The target is a rhodanese domain-containing protein from Enterococcus.

Target sequence: MFESISTPDFETLYTNKELNVIDIRETNSYLQGHLAHSISLPVTVLPNMLQKLNKAKTYHIISYSGRRSEVIASFMATKGFHAVHVIGGIKQLSKDF

Starting antibody Fv, with heavy (H:) and light (L:) chains each numbered sequentially: VH: EVQLLESGGGLVQPGGSLRLSCAASGFTFSDSYMSWVRQAPGKGLEWVSSIRRDSSTTYYADSVKGRFTISRDNSKNTLYLQMNSLRAEDTAVYYCARLPSLWVTPNDDAGVWGQGTTVTVSS VL: QAVLTQPASLSASPGASASLTCTLRSGINVGRYNIYWYQQKPGSPPQYLLRYHSDLYKQQGSGVPSRFSGSKDASANAGILLISGLQSEDEADYYCMIVLRNRAVFGGGTKLTVL

Backbone model:
């Protein structure tokens, strides 16, 4: 089962705690702007990379608008991961938070 | 031409106050995360404070928290540092700088520094 | 323990290469951070050289010669600034920096001498 977090709550958590954040946007979108310390794992690559991820860790999944990250968080949960969907995605994050 | 120009440094006694200003030009100041960095004589760089573009959040080094206040006036393209309860260890050159925030872009210009203004705290 | 540790000094000959290290504190993984590098000459403000996260995610500062490059040594938990083809004008202080929880954290700096 996956969890969800609002962008305001995510921003607060991120600034107070080291999080594992996966950015599932295309690589080019990541290069044009991304959250510092996030991992670039596009939707097309992520399924093949799951075996390299640690199931003991919590992963926050971020996309542009939050729609694709919900799908991916659900998928990762079916594979035994603790995945947290960031509602609203990058579109709703403060630009310089 | 991108410029940051600090002013307001000087000689002050311990316990005194100074207000530093930094005039910005050549870039969109109102979109920029802004910082103060200081350097004591013969020492390294020490981050002092940062402010988000809309002033909604400010950050301070532990060494200055409660004594220094960063602020900005986006209509004047000016960054400020109010320094109260000054101590001898605050003696330094103070640089205004555009430093990176938590959002990373290819156009992130981490190379914009002023020439510095000197603050000397001495009895 | 300091967040970033740099050796205080390093010497190298003109035309040689210098490898400047920036070691992160245990518990802070170098692989997760952009490592920013700055050069400072006496009497001048710092100047931005480059940032390095990986070969895919890096940026050279405007006007910075290609003989300056960044890398990481994961086994040493360190960022590395490589200066090849050393010139006398490369004699300066070099600082690394990371953004840690909305704080900029500088290393102590390395004085590079070109002899």
């Amino acid at each position: 089962m996956f969890e969800s977090i609002s962008t305001p709550d995510f921003e607060t958590l991120y600034t107070n705690k080291e999080l594992n954040v996966i950015d599932i946007r295309e690589t080019n979108s990541y290069l044009q702007g991304h959250l510092a310390h996030s991992i670039s794992l596009p939707v097309t690559v992520l399924p093949n990379m799951l075996q390299k991820l640690n199931k003991a860790k919590t992963y926050h999944i971020i996309s542009y608008s939050g729609r694709r990250s919900e799908v991916i968080a659900s998928f990762m949960a079916t594979k035994g991961f603790h995945a947290v969907h960031v509602i609203g995605g990058i579109k709703q994050l403060s630009k310089d938070f | 031409e991108v410029q940051l120009l600090e002013s307001g440094g000087g000689l002050v006694q311990p316990g005194g106050s100074l207000r530093l200003s930094c005039a910005a030009s050549g870039f969109t100041f109102s979109d920029s995360y802004m910082s103060w960095v200081r350097q004591a004589p013969g020492k390294g760089l020490e981050w002092v404070s940062s402010i988000r573009r809309d002033s909604s959040t400010t950050y301070y080094a532990d060494s200055v928290k409660g004594r220094f206040t960063i602020s900005r006036d986006n209509s004047k393209n000016t960054l400020y540092l109010q320094m109260n309860s000054l101590r001898a260890e605050d003696t330094a050159v103070y640089y205004c700088a555009r430093l990176p925030s938590l959002w990373v872009t290819p156009n992130d210009d981490a190379g914009v520094w002023g020439q510095g203004t000197t603050v000397t705290v001495s009895s | 323990q300091a967040v970033l540790t740099q050796p205080a000094s390093l010497s190298a000959s003109p035309g040689a290469s210098a490898s400047l290290t920036c070691t992160l504190r245990s518990g802070i993984n170098v692989g997760r951070y952009n490592i920013y590098w700055y050069q400072q000459k006496p009497g001048s403000p710092p100047q931005y050289l480059l940032r390095y996260h990986s070969d895919l995610y890096k940026q050279q500062g405007s006007g910075v010669p290609s003989r300056f490059s960044g890398s990481k040594d994961a086994s040493a938990n360190a960022g590395i600034l490589l200066i090849s083809g050393l010139q006398s004008e490369d004699e300066a202080d070099y600082y690394c920096m990371i953004v840690l929880r909305n704080r900029a954290v500088f290393g102590g700096g390395t004085k590079l001498t070109v002899l």

All structures and binding effects here are computed predictions, not measurements.

If L:R32M is applied, binding is predicted to stay flat. In CDR-L1, L:Arg32 makes a salt bridge with target Glu18 and hydrogen bonds with Leu19 and His37, whereas methionine only grazes the latter two. Those polar contacts seem dispensable here, and the starting antibody remains the working design.

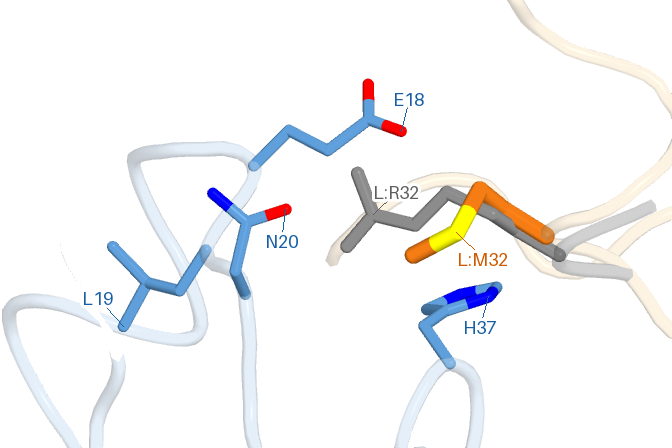
L:R32M, with the old side chain gray, the new one orange, and target Glu18, Leu19, Asn20 and His37 blue. Dashes in these pictures mark polar contacts in a single prediction; only those that persist from model to model count as bonds in the text.

The H:R53A swap weakens predicted affinity. This CDR-H2 arginine rests against target Asp96, and with alanine the complex cannot be modelled reliably. A long, positive side chain probably suits that acidic neighbor, and the arginine stays.

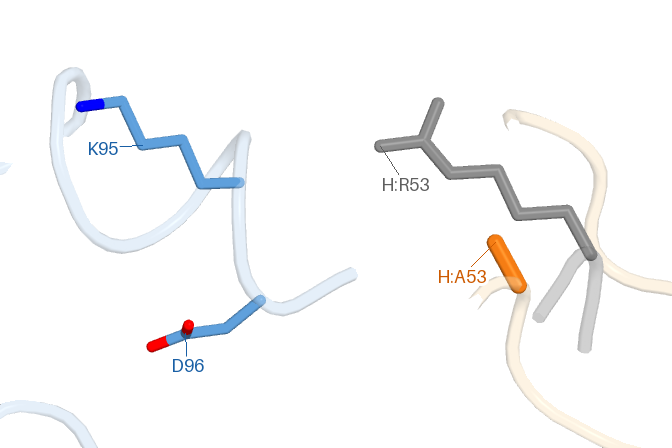
H:R53A beside target Lys95 and Asp96.

The H:T105N design's affinity is estimated to be lower than the working design's. H:Thr105, in CDR-H3, only brushes target Gln32 and Gly33, and asparagine leaves the binding geometry uncertain. Such light contact does not explain the loss; threonine is kept.

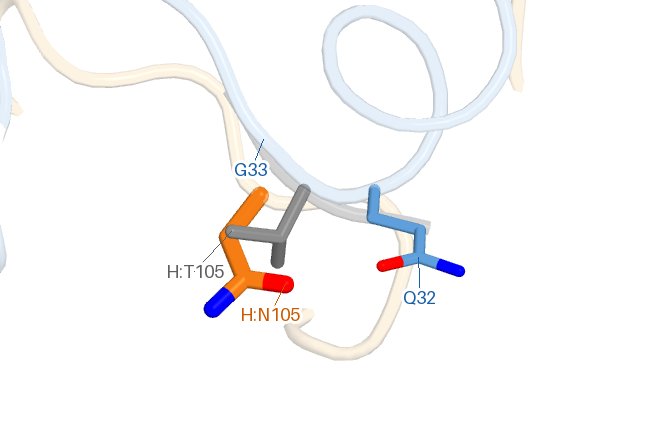
H:T105N near target Gln32 and Gly33.

The prediction classes H:W103E as strongly affinity-reducing. H:Trp103 lies across target Gly33, His34, Leu35 and Ile90, while the glutamate design finds no dependable placement. Replacing a broad ring with a charge that is costly to bury likely spoils this largely nonpolar contact, and the swap is dropped.

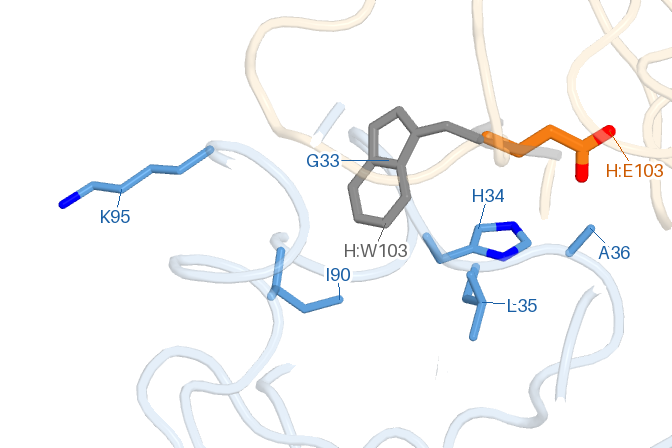
H:W103E with target Gly33, His34, Leu35 and Ile90.

With L:H53K, modelled binding improves greatly. The CDR-L2 histidine has no lasting contact, but lysine hydrogen-bonds to target Tyr30 and the backbone of Ser38, presumably because its longer, flexible side chain reaches acceptors the ring cannot. Target Thr15 also gains packing from H:Leu102 and a backbone hydrogen bond with L:Asn102, although the L:Arg32 backbone lets go of target His37. This becomes the working design.

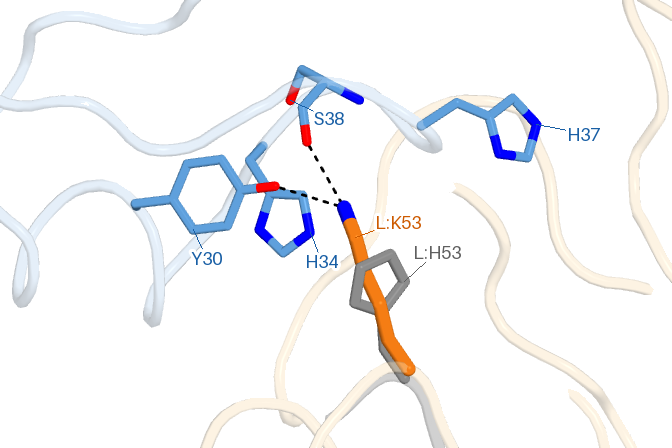
L:H53K with target Tyr30, His34, His37 and Ser38.

If H:S32Y is added, binding is expected to go down. Neither serine nor tyrosine at this CDR-H1 position holds onto the target. H:Leu102 loses its contact with target Thr15, but the cause of the decline is unclear, and serine stays.

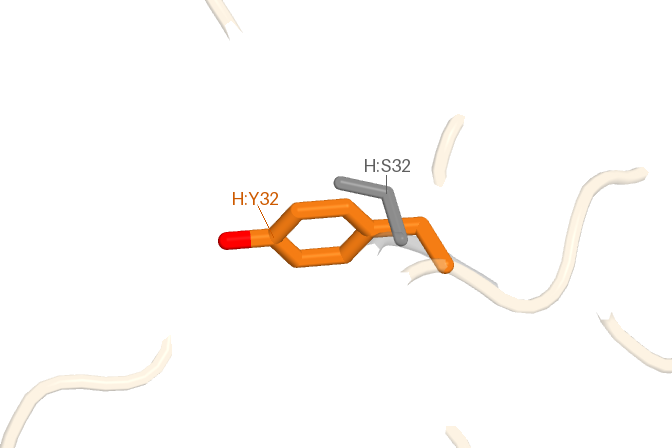
H:S32Y, with no target residue close enough to show.

Pairing H:L102M with L:K53Y sharply weakens predicted affinity. Methionine keeps the leucine's packing against target Tyr14 and Phe97 and its backbone bond to Ala36, trading Thr15 for Glu11 and Leu35. Tyrosine gives up the lysine's hydrogen bonds and merely skims target Ser38, while L:Asn102 loses its backbone bond to target Thr15. Removing the lysine is a plausible cause, but the swaps cannot be separated, and neither is kept.

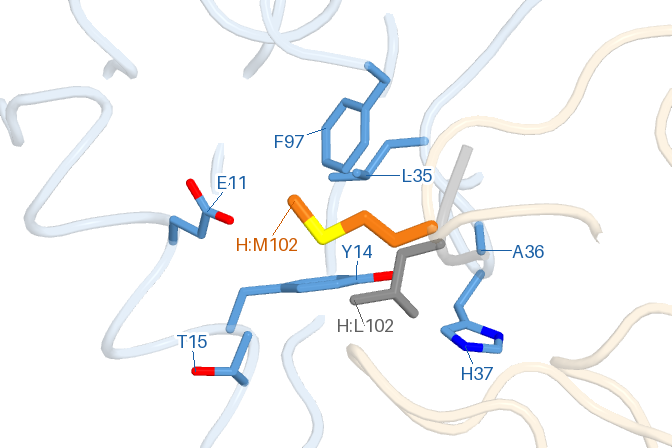
H:L102M among target Glu11, Tyr14, Thr15, Leu35, Ala36 and Phe97.

The H:W103F design's affinity is estimated to fall below the working design's. Phenylalanine covers the same target residues as tryptophan and adds Ser94 and Phe97, yet the larger indole may fill the site better. Elsewhere, L:Arg32 comes near the like-charged target Lys57, which could also contribute. Tryptophan is retained.

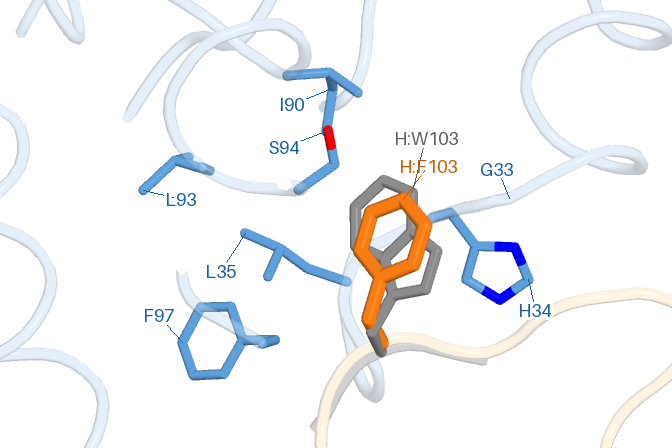
H:W103F with target Gly33, His34, Leu35, Ile90, Ser94 and Phe97.

Together, H:Y33H and L:R32T are predicted to be affinity-reducing. Histidine loses the tyrosine's faint contact with target Asp96. In the working design, L:Arg32 hydrogen-bonds to target Asn20 and the backbones of Leu19 and His37, whereas threonine engages only His37. Its shorter reach may matter, but methionine was tolerated here earlier, and either swap could be responsible. Both are discarded.

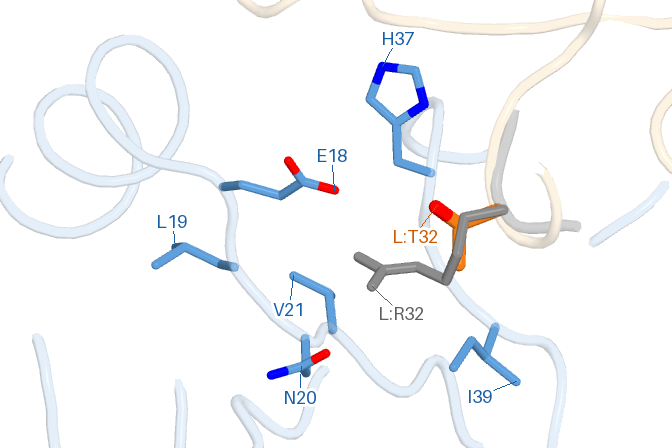
L:R32T near target Glu18, Leu19, Asn20 and His37.

With H:D109N, computed binding holds steady. Neither side chain at this CDR-H3 position makes a persistent target contact, and the swap is not carried forward. Both H:Leu102 and L:Asn102 lose contacts with target Thr15 at no evident cost, which cautions against blaming those losses in other designs.

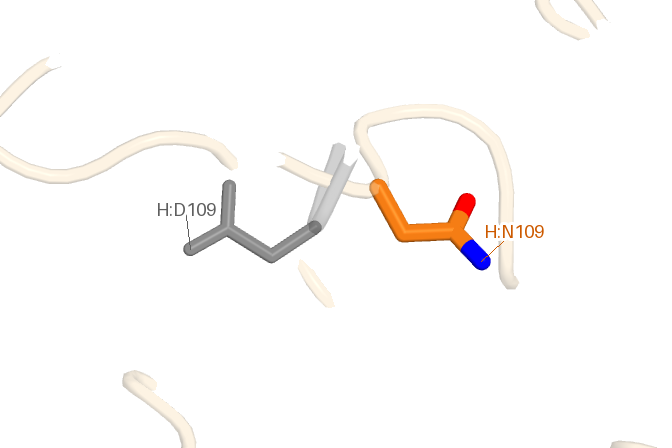
H:D109N, with no target residue within drawing distance.

If L:R101N is applied, binding is predicted to drop steeply. L:Arg101, in CDR-L3, lies along target Asn16 and Lys17 and forms a salt bridge with Glu18. The shorter, neutral asparagine makes only glancing contact with target Tyr14 through Lys17. Reach and charge probably both count, and arginine stays.

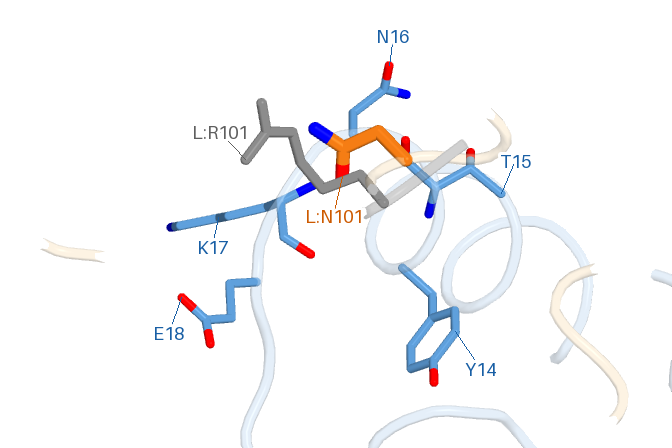
L:R101N alongside target Tyr14 through Glu18.

The H:T105A swap leaves predicted affinity as it is. Alanine, like threonine, scarcely meets target Gln32 and Gly33. The threonine hydroxyl therefore seems unnecessary, and the earlier penalty may reflect asparagine's own shape or backbone preferences. The working design is unchanged.

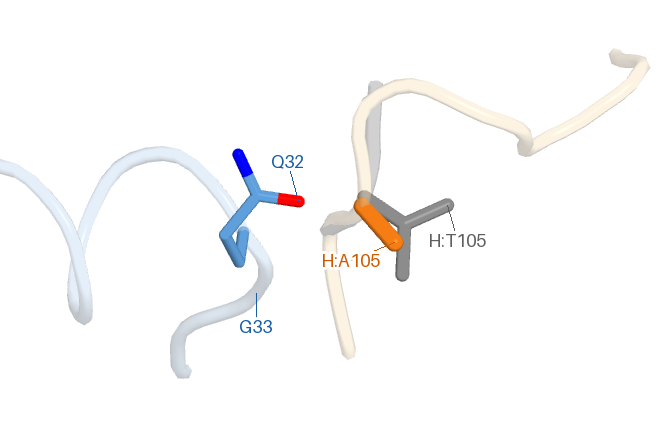
H:T105A near target Gln32 and Gly33.

The H:L102S design's affinity is estimated to be far lower than the working design's. Serine preserves the backbone bond to target Ala36 and contact with Tyr14, but no longer reaches Thr15 or Phe97. Several contacts shift elsewhere too, but the simplest reading is that the two aromatic rings need a sizeable hydrophobic partner. Leucine is kept.

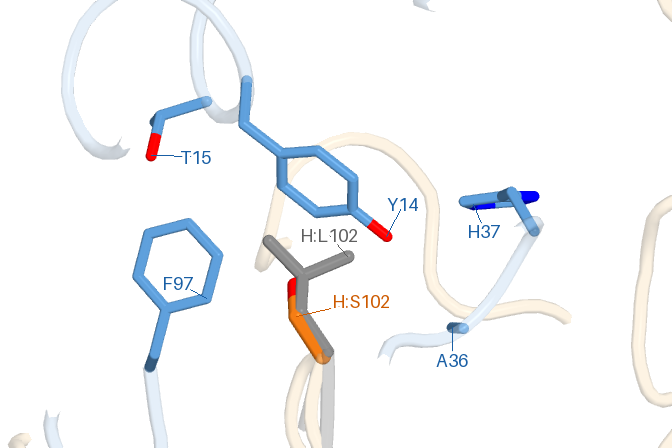
H:L102S with target Tyr14, Thr15, Ala36 and Phe97.

The combination of H:R53K and L:Y33R is computed to be affinity-reducing. Lysine still sits against target Asp96 and keeps the backbone hydrogen bond, but loses the arginine's salt bridge there and its packing with Lys95. In CDR-L1, arginine replaces the tyrosine's hydrogen bond to target Glu18 with a salt bridge and adds a hydrogen bond to His37. H:Arg52 also gains a salt bridge to target Asp96, so the contacts give no clear explanation. Neither swap can be singled out, and both are dropped.

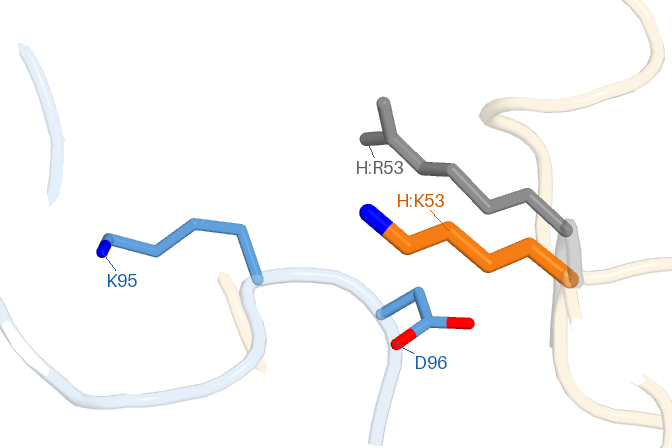
H:R53K beside target Lys95 and Asp96.

With L:N34Y and L:L100D, predicted binding improves. L:Asn34 has no stable contact, whereas tyrosine extends from CDR-L1 to hydrogen-bond with target His34 and lean on Ala36. In CDR-L3, aspartate gives up the leucine's marginal contact with target Glu18. The heavy chain adjusts too: H:Arg52 gains a salt bridge to target Asp96, H:Leu102 adds a backbone bond to target Phe97, and H:Trp103 takes over target Lys95 from H:Arg53. Tyrosine looks the likelier contributor, though neither swap is tested alone. Both are carried forward.

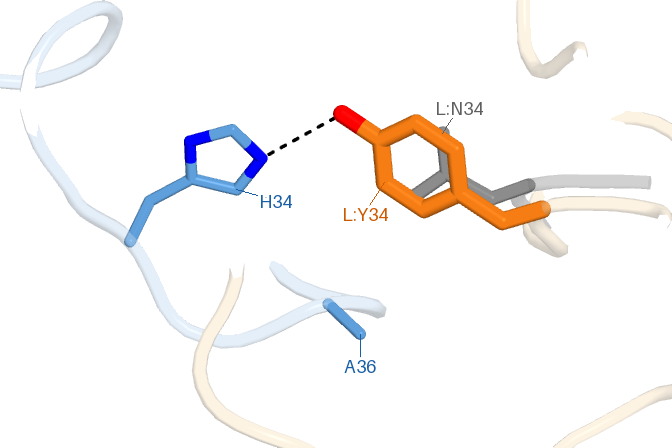
L:N34Y with target His34 and Ala36.

The best design thus combines L:N34Y, L:H53K and L:L100D. It is predicted to bind far better than the starting antibody, with a confidently modelled interface.

Final sequence: VH: EVQLLESGGGLVQPGGSLRLSCAASGFTFSDSYMSWVRQAPGKGLEWVSSIRRDSSTTYYADSVKGRFTISRDNSKNTLYLQMNSLRAEDTAVYYCARLPSLWVTPNDDAGVWGQGTTVTVSS VL: QAVLTQPASLSASPGASASLTCTLRSGINVGRYYIYWYQQKPGSPPQYLLRYKSDLYKQQGSGVPSRFSGSKDASANAGILLISGLQSEDEADYYCMIVDRNRAVFGGGTKLTVL

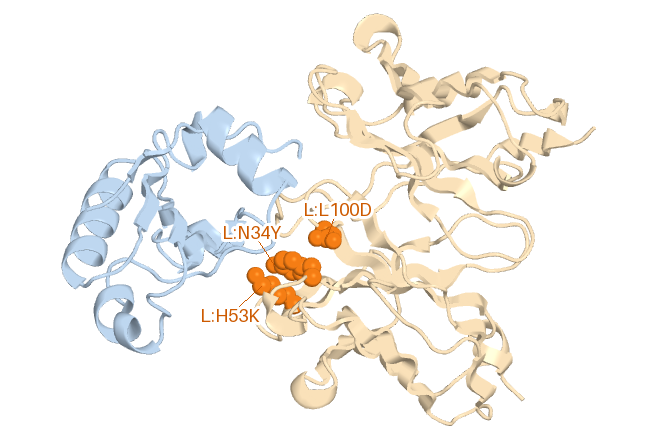
The whole final complex, with the target pale blue, the binder pale orange and the changed side chains as orange spheres.

Against this target, the predictions favor a hydrophobic CDR-H3 core: leucine at H:102 against target Tyr14 and Phe97, and tryptophan at H:103 over target Gly33 to Leu35 and Ile90. The backbones of H:Leu102 and H:Val104 pair with target Ala36 and His34, respectively.

Around that core, they favor long side chains with polar ends. The clearest gain is lysine at L:53, which in the final model hydrogen-bonds to the target backbone at Ala36 and Ser38. Arginine suits H:53, beside target Asp96, and L:101, along target Thr15 to Lys17, although the latter's Glu18 salt bridge is absent from the final model. Tyrosine at L:34, facing target His34, is supported only together with aspartate at L:100.

They disfavor glutamate or a smaller ring at H:103, a small polar residue at H:102, and shortening the arginine at H:53 or L:101. Positions with little contact also call for care: H:105 accepts alanine but not asparagine, and tyrosine at H:32 lowers predicted affinity without making any steady contact of its own.